# Editing a nanobody against a bacterial universal stress protein

## The starting design and how it sits

The starting design is a nanobody docked against a helix and a neighbouring strand of its target, a bacterial universal stress protein. Every structure and every effect on binding here is a computer model's prediction, not a measurement.

Target: MKIIVPSAGPVPDQRTAGYVINIAKRLNAQLVVLRVLMEKETEAVGEQSLSLFIEKGKKEKVPVIGILRRGDIASVIIEVAEEKSVDLIILGVSRGEIVAEWLNAEAMEKTDIPVLIIPKWVPPADRS

Starting nanobody: QVQLVESGGGLVQAGDSLRLACAASGITSSINYMGWFRQAPGKEREYIARINVARGRAYYADSVKGRYTISRDNAKNTAYLQMNSLKPEDTANYYCAAIVLRVLPLYETEIYYWGQGTQVTVSS

The two are predicted to dock like this:
């Protein structure tokens, strides 16, 4: 089983990355981590996001493959998901932008791969 | 090394069709995708379409969906862009790209090889 996890913008927080790694571990899945670079972002910025998932995958013995791409976010997700023959797309790792672009519907018509959207974290004010 | 030669550009009228060709030479066995981009004066280069060389799967930008078709002749290492129902807004320099996946120990990325471009001008 292969799961693609696209991200863009700020590096995901440790809790979100850990949550995704645990999903992949419980499903006995390989993780394809896709970082979509904005035009002015360098590959070094993308490596930070990929390293987060790669390091957590090593600790949890989850196979992780990192991919850097530029382009339209929704189109790149579909292209990589098809080219890597993934079984599942997990969204919600990045703040807002990827989920919003995906839900603007035309990208959804281009693929039949199931999509799982994880919720945003509840603020820790009621947990401390 | 990959070299690209574009052809088929020119002056046409609105509503016409035009077919661009891009012949690849050199180390072509490493090419994963061939694609087309365009750049109108004063604008940034815009993605149009790409085709997976091995699988034949084509992908299109929304701006040209339904009007443009990308195809490939594997024996000739040539990609084609069929452009139908051309509009004055399609006036641009059209660039072919060959795209090679660069696999590094921790991640993979894309390397682009560009043609010199061929001008398409659509008069109203």
């Amino acid at each position: 089983m292969k799961i693609i996890v696209p991200s863009a913008g700020p590096v995901p927080d440790q809790r979100t990355a850990g949550y995704v790694i645990n999903i992949a571990k419980r499903l006995n899945a390989q993780l394809v981590v896709l970082r979509v670079l904005m035009e002015k972002e360098t590959e070094a910025v993308g490596e930070q996001s990929l390293s987060l998932f790669i390091e957590k995958g090593k600790k949890e013995k989850v196979p992780v493959i990192g991919i850097l791409r530029r382009g339209d976010i929704a189109s790149v997700i579909i292209e990589v998901a098809e080219e890597k023959s993934v079984d599942l797309i997990i969204l919600g790792v990045s703040r807002g932008e990827i989920v919003a672009e995906w839900l603007n519907a035309e990208a959804m018509e281009k693929t039949d791969i199931p999509v799982l959207i994880i919720p945003k974290w509840v603020p820790p004010a009621d947990r401390s | 090394q990959v070299q690209l030669v574009e052809s088929g550009g020119g002056l046409v009228q609105a509503g016409d069709s035009l077919r661009l060709a891009c012949a690849a030479s050199g180390i072509t066995s490493s090419i994963n995708y061939m694609g087309w981009f365009r750049q109108a004066p004063g604008k940034e280069r815009e993605y149009i379409a790409r085709i997976n060389v091995a699988r034949g799967r084509a992908y299109y930008a929304d701006s040209v969906k339904g009007r443009y078709t990308i195809s490939r002749d594997n024996a000739k290492n040539t990609a084609y862009l069929q452009m139908n129902s051309l509009k004055p807004e399609d006036t641009a320099n059209y660039y072919c790209a060959a795209i090679v996946l660069r696999v590094l120990p921790l991640y993979e990325t894309e390397i682009y090889y560009w043609g010199q471009g061929t001008q398409v001008t659509v008069s109203s």

Residues are numbered sequentially along each chain, not by an antibody scheme.

The binder's CDR1 and CDR2 face an acidic target helix carrying E79, E82 and E83. In CDR3, binder E108 makes backbone hydrogen bonds with the target strand at G66 and L68. Beside it, binder Y107 lies between that strand and another target helix, at E47 and L50.

Each design edits the binder and is compared with the template, the best design so far.

## The acidic helix and the strand edge

Q: What does Y33W+E108D do?

A: Predicted affinity decreases sharply. In CDR1, Y33 rests on target E83, whereas the larger W33 rests on target E79, and binder N52 and Y59 lose their hydrogen bonds to E83. D108 keeps the strand pairing and the salt bridge to target K84 but, being a carbon shorter, no longer packs against target I67. Either edit could be responsible.

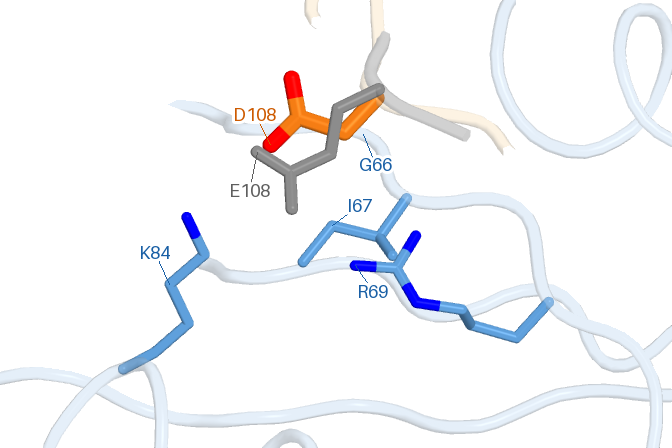
E108D beside target G66, I67, R69 and K84, with the old side chain gray, the new one orange and target residues blue. These views use one predicted model apiece and draw its polar contacts as dashes; some don't hold up in repeat predictions, and the text doesn't count them.

Q: How does L106Y+E108W fare?

A: It is predicted to be very harmful. In the template, L106 touches target I54, and E108 pairs its charge with target K84. The model cannot place the edited binder with confidence, so there are no new contacts to read. Two bulky rings may crowd the strand edge, and tryptophan cannot form the salt bridge.

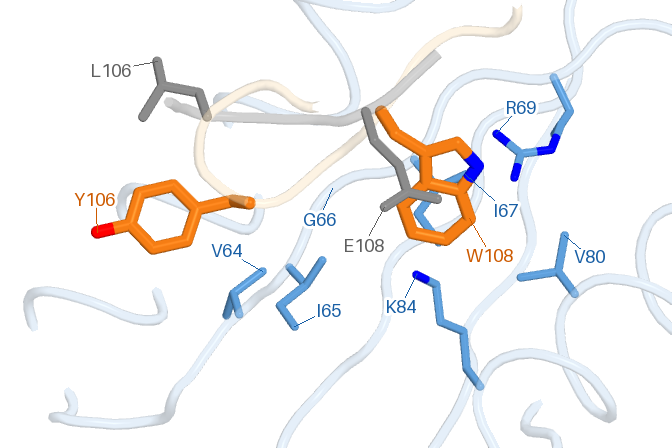
L106Y+E108W laid onto the template's pose, near target V64, G66, I67, R69 and K84.

Q: What follows from N52Y+R55T in CDR2?

A: Predicted affinity increases, and this design becomes the template. N52 hydrogen-bonds to target E83, while Y52 packs against it, as a ring can against a glutamate's carbon stem. R55 only grazes target E82 and E83, and T55 has no lasting contact. Binder L106 also gains contact with target E47, though binder Y59 loses its bond to E83. The ring is a plausible source of the gain, but the edits are not separated.

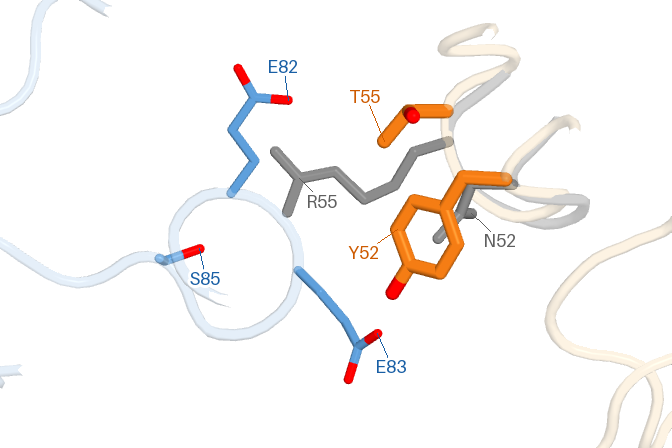
N52Y+R55T near target E82, E83 and S85.

Q: What is the effect of N32H+L106R?

A: The pair is predicted to be harmful. Position 32 in CDR1 has no stable target contact with either side chain. L106 packs against target E47 and I54, and R106 trades this for a salt bridge to E47. An exposed ion pair may be a poor exchange for nonpolar contact.

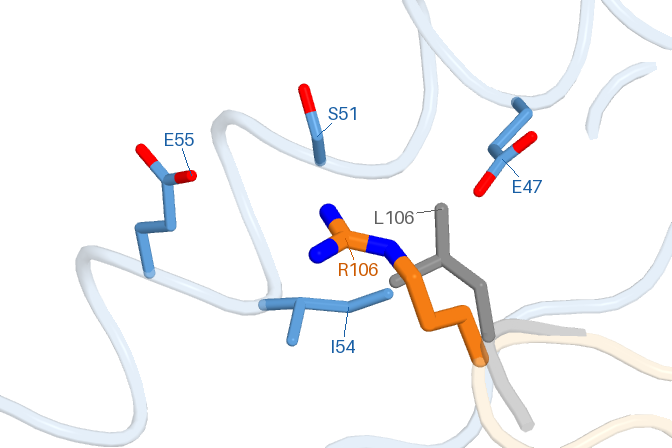
L106R near target E47, S51, I54 and E55.

Q: What happens with R50F+Y59L?

A: Predicted affinity falls steeply, and no reliable pose emerges. In the template, R50 forms a salt bridge with target E79, while Y59 lies against E79 and hydrogen-bonds to target E82. Phenylalanine and leucine offer neither charge nor hydrogen-bond donors, which probably leaves these acids without partners.

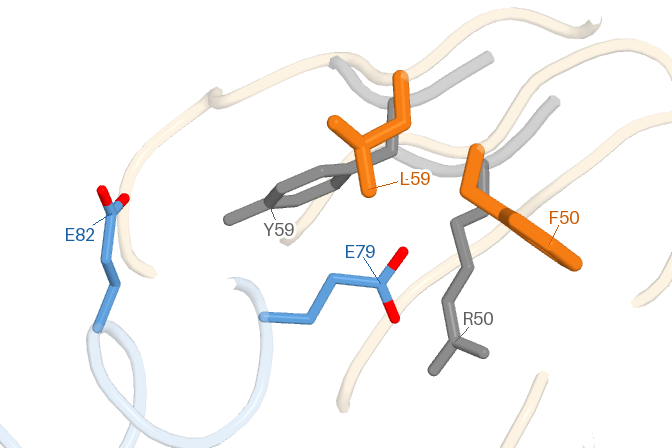
R50F+Y59L beside target E79 and E82.

## The CDR3 contact patch

Q: How does Y107S+E110V compare with the template?

A: A large decrease in affinity is predicted. Y107 hydrogen-bonds to target E43 and E47 and packs against both, as well as target L50, G66 and L68. Serine still bonds to E47 and touches G66, but cannot reach the rest. V110 stays against target R69 without the salt bridge that E110 makes. A new salt bridge from binder R102 to target E43 apparently does not compensate.

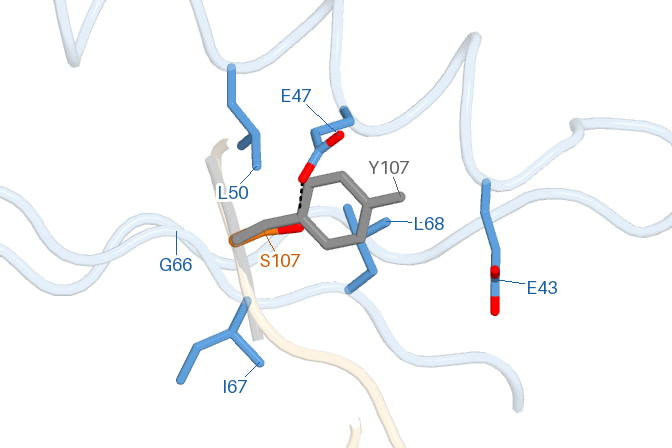
Y107S among target E43, E47, L50, G66, I67 and L68.

Q: And Y107T+E110S, at the same positions?

A: This is predicted to be very harmful, with the binder's placement left uncertain. Threonine keeps a hydroxyl but lacks the ring that spans target E47, L50 and L68, and serine has no charge for target R69. Both designs remove the ring and the acid together, so their separate contributions are unknown.

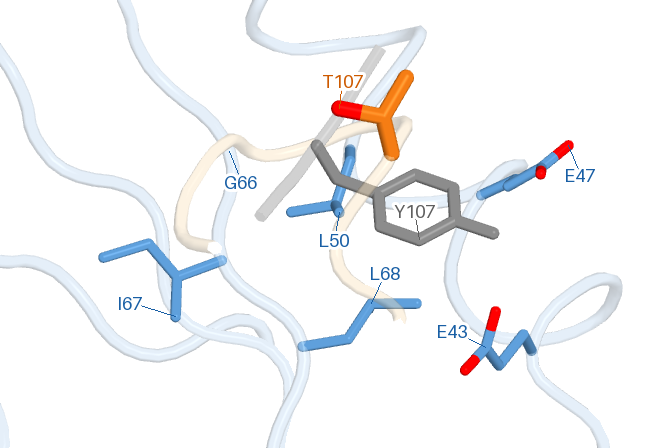
Y107T laid onto the template's pose, among target E43, E47, L50, G66 and L68.

Q: What does Y52N+L106G bring?

A: Predicted affinity decreases greatly. Back as asparagine, position 52 only brushes target E83, where the tyrosine packs. G106 forms a backbone hydrogen bond with target G66 but has no side chain to cover target E47 and I54. Binder Y107 also loses its bond to target E43. Lost packing at both sites may outweigh the new backbone bond.

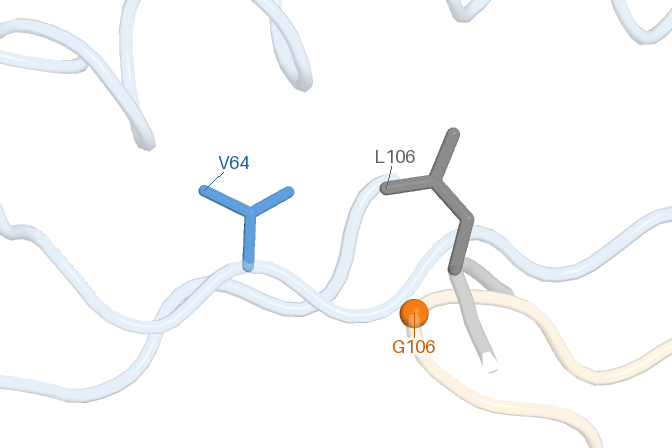
L106G near target V64, with the old binder laid onto the new pose.

## CDR1 and the neighbouring loops

Q: What comes of Y33L+E108T?

A: The edits are predicted to be strongly harmful, and the model settles on no trustworthy pose. In the template, Y33 packs on and hydrogen-bonds to target E83, while E108 pairs with the strand and bridges to target R69 and K84. Leucine cannot make that hydrogen bond, and threonine cannot make those salt bridges.

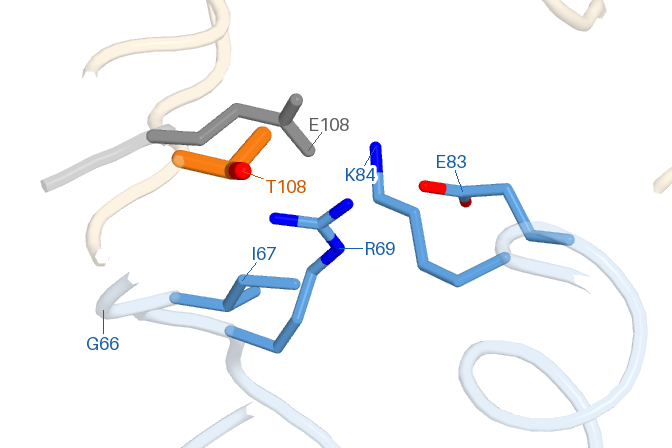
E108T laid onto the template's pose, near target G66, I67, R69, E83 and K84.

Q: What does N32H+Y33T do?

A: It is predicted to be helpful and becomes the template. T33 gives up the tyrosine's hold on target E83, and H32 takes over both the packing and the hydrogen bond. The pose shifts: binder Y52 moves from E83 to target E79, and binder R57 replaces R50 as E79's salt-bridge partner.

H32 made no stable contact when Y33 was present, so the smaller neighbour may let it reach the helix. The result also suggests that tyrosine at 33 is dispensable if another residue engages E83.

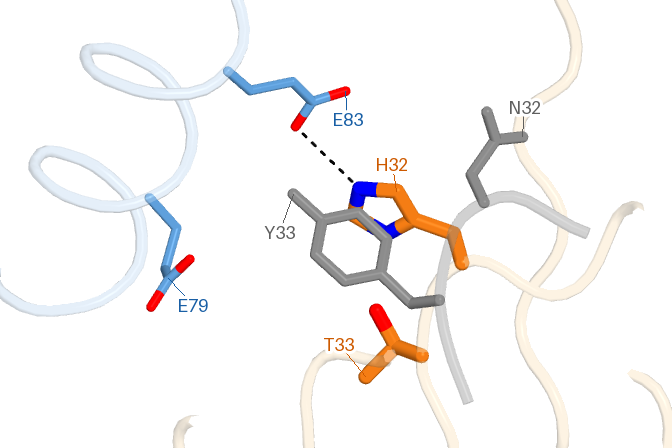
N32H+Y33T beside target E79 and E83.

Q: How does H32N+P105V fare?

A: Predicted affinity drops a long way. N32 still hydrogen-bonds to target E83 but lacks the histidine's packing, and binder R57 loses its bridge to target E79 as R50 regains one. Position 105 has no stable contact before or after. Removing proline could loosen CDR3, so the loss cannot be assigned to position 32 alone.

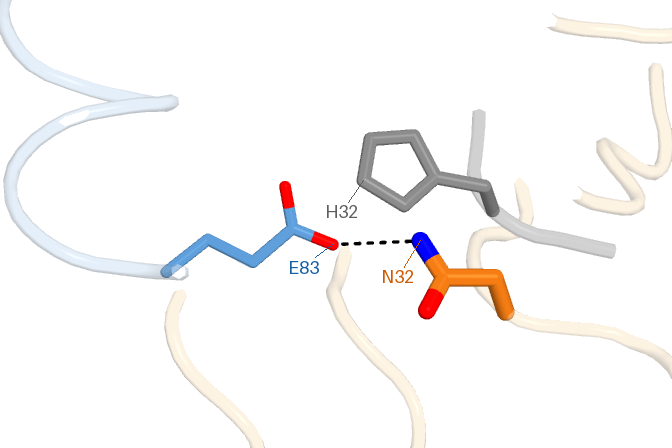
H32N beside target E83.

Q: What is the effect of T55S+T109G?

A: Predicted affinity increases, making this the template. T55 hardly reaches target E79, whereas S55 hydrogen-bonds to it. T109 packs against target E43 and L68, while G109 only skims target L68 and R69. Binder R102 now forms a salt bridge with E43, binder Y107 hydrogen-bonds to it, and framework Y47 bonds to target D72. Glycine may free room around E43, though the serine's new bond could also explain the gain.

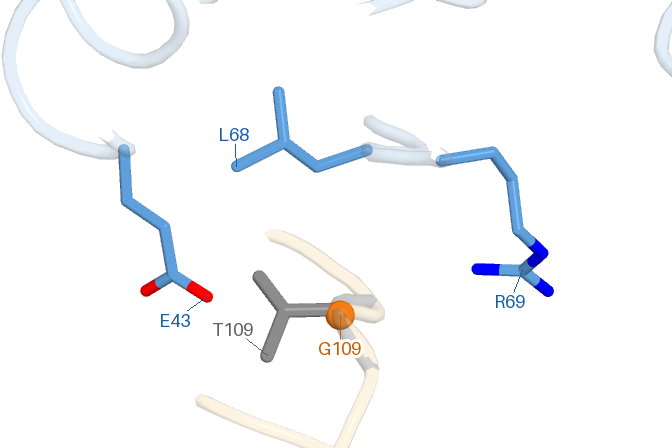
T109G near target E43, L68 and R69.

## Around target E79 and R69

Q: What happens with Y52H+L106N?

A: The pair is predicted to be very harmful. H52 keeps contact with target E79, adds a hydrogen bond to it and touches target E83. L106 only grazes target I54 and G66 in this template, whereas N106 packs on I54 and bonds to the target backbone at V64 and G66. These local gains do not explain the outcome. Elsewhere, binder H32 loses its packing on E83 and binder Y47 its bond to target D72, which may matter more.

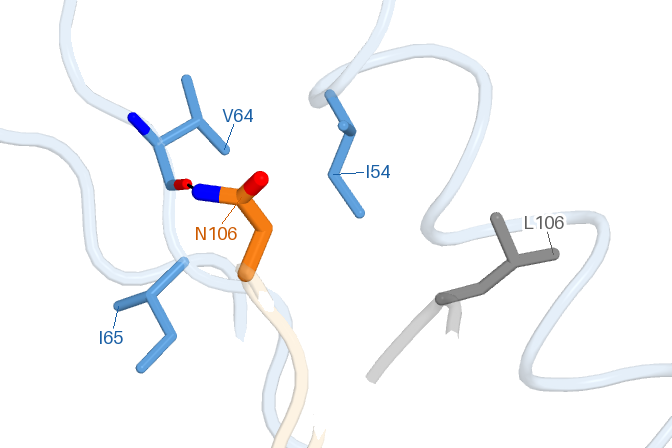
L106N near target I54, V64 and I65, with the old binder laid onto the new pose.

Q: What follows from L101F+Y112S in CDR3?

A: Predicted affinity decreases substantially. L101 lies against target R69, and F101 keeps that contact while extending to target E83. Binder H32 loses its hold on E83, perhaps displaced by the ring. S112 also gives up the tyrosine's packing on target R70, another possible cost.

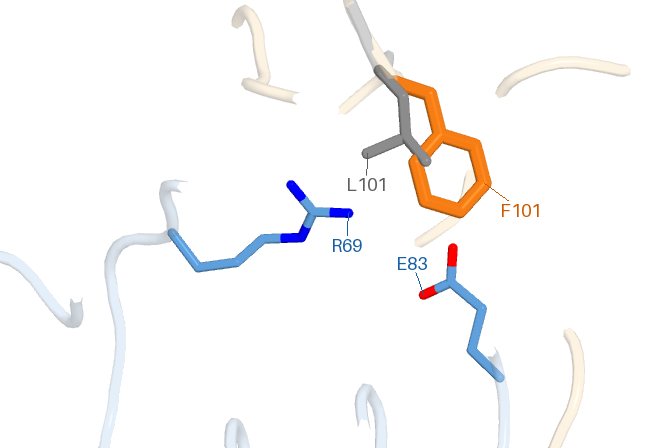
L101F beside target R69 and E83.

Q: How does Y52N+L101W compare?

A: The model predicts a large loss of affinity. N52 makes only glancing contact with target E79 and E83, where Y52 packs on E79. Despite its size, W101 scarcely meets target R69 or E83. Binder H32 again lets go of E83, and binder Y47 loses its bond to target D72, consistent with a large ring at 101 disturbing the fit.

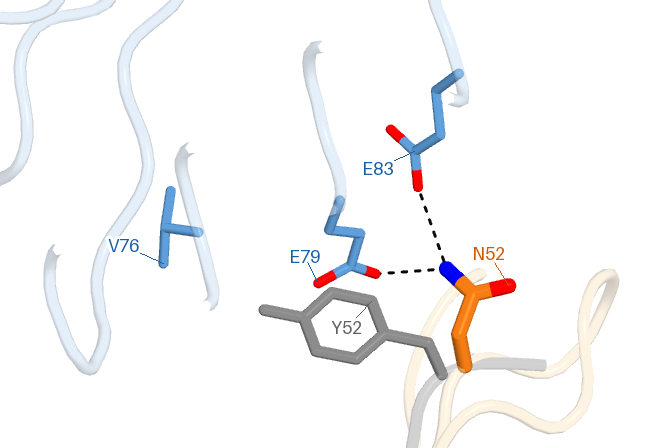
Y52N near target V76, E79 and E83.

Q: What does L101Y+E108Y do?

A: It is predicted to be severely harmful, and the binder has no dependable pose. In the template, L101 packs on target R69, and E108 bonds to the strand backbone while bridging target R69 and K84. The tyrosines add bulk around R69 and remove its acidic partner at 108, a likely reason for the loss.

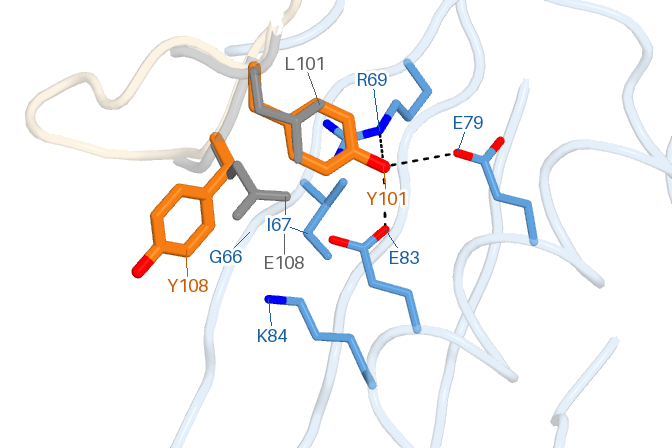
L101Y+E108Y laid onto the template's pose, near target G66, I67, R69, E79, E83 and K84.

## What this target wants

The best design overall is the template made by T55S+T109G. Relative to the start it carries N32H+Y33T+N52Y+R55S+T109G, with a large increase in predicted affinity and a confidently modelled interface.

Final nanobody: QVQLVESGGGLVQAGDSLRLACAASGITSSIHTMGWFRQAPGKEREYIARIYVASGRAYYADSVKGRYTISRDNAKNTAYLQMNSLKPEDTANYYCAAIVLRVLPLYEGEIYYWGQGTQVTVSS

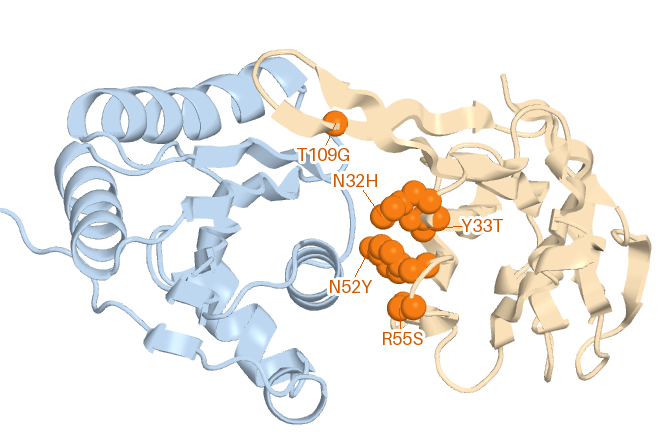
The whole final complex, with the target pale blue, the binder pale orange and side chains that differ from the start as orange spheres.

Because edits always come in pairs, the preferences at single positions are inferences.

Along the target strand, the predictions favor keeping binder E108, whose backbone pairs with G66 and L68 and whose acid reaches R69 and K84. They favor tyrosine at 107 to cover target L50 and L68 while bonding to target E43 and E47. Nearby, a small residue at 109 accompanies a salt bridge from binder R102 to E43, and binder L101, E110 and Y112 rest on target R69 and R70.

On the acidic helix, the predictions favor rings, hydrogen-bond donors and positive charge. Binder H32, with a small neighbour at 33, engages target E83. Binder Y52, S55, R57 and Y59 surround target E79, with R57 also reaching E82. From the framework, Y47 holds target D72 and E44 pairs with target K40.

The predictions disfavor shortening or neutralizing binder E108, shrinking Y107 while removing the charge at 110, putting aromatic rings at 101, and making positions 50 and 59 nonpolar. Every design that replaces L106 or Y52 also loses predicted affinity. A new hydrogen bond or salt bridge is not enough by itself, so judge each edit by what happens across the whole interface.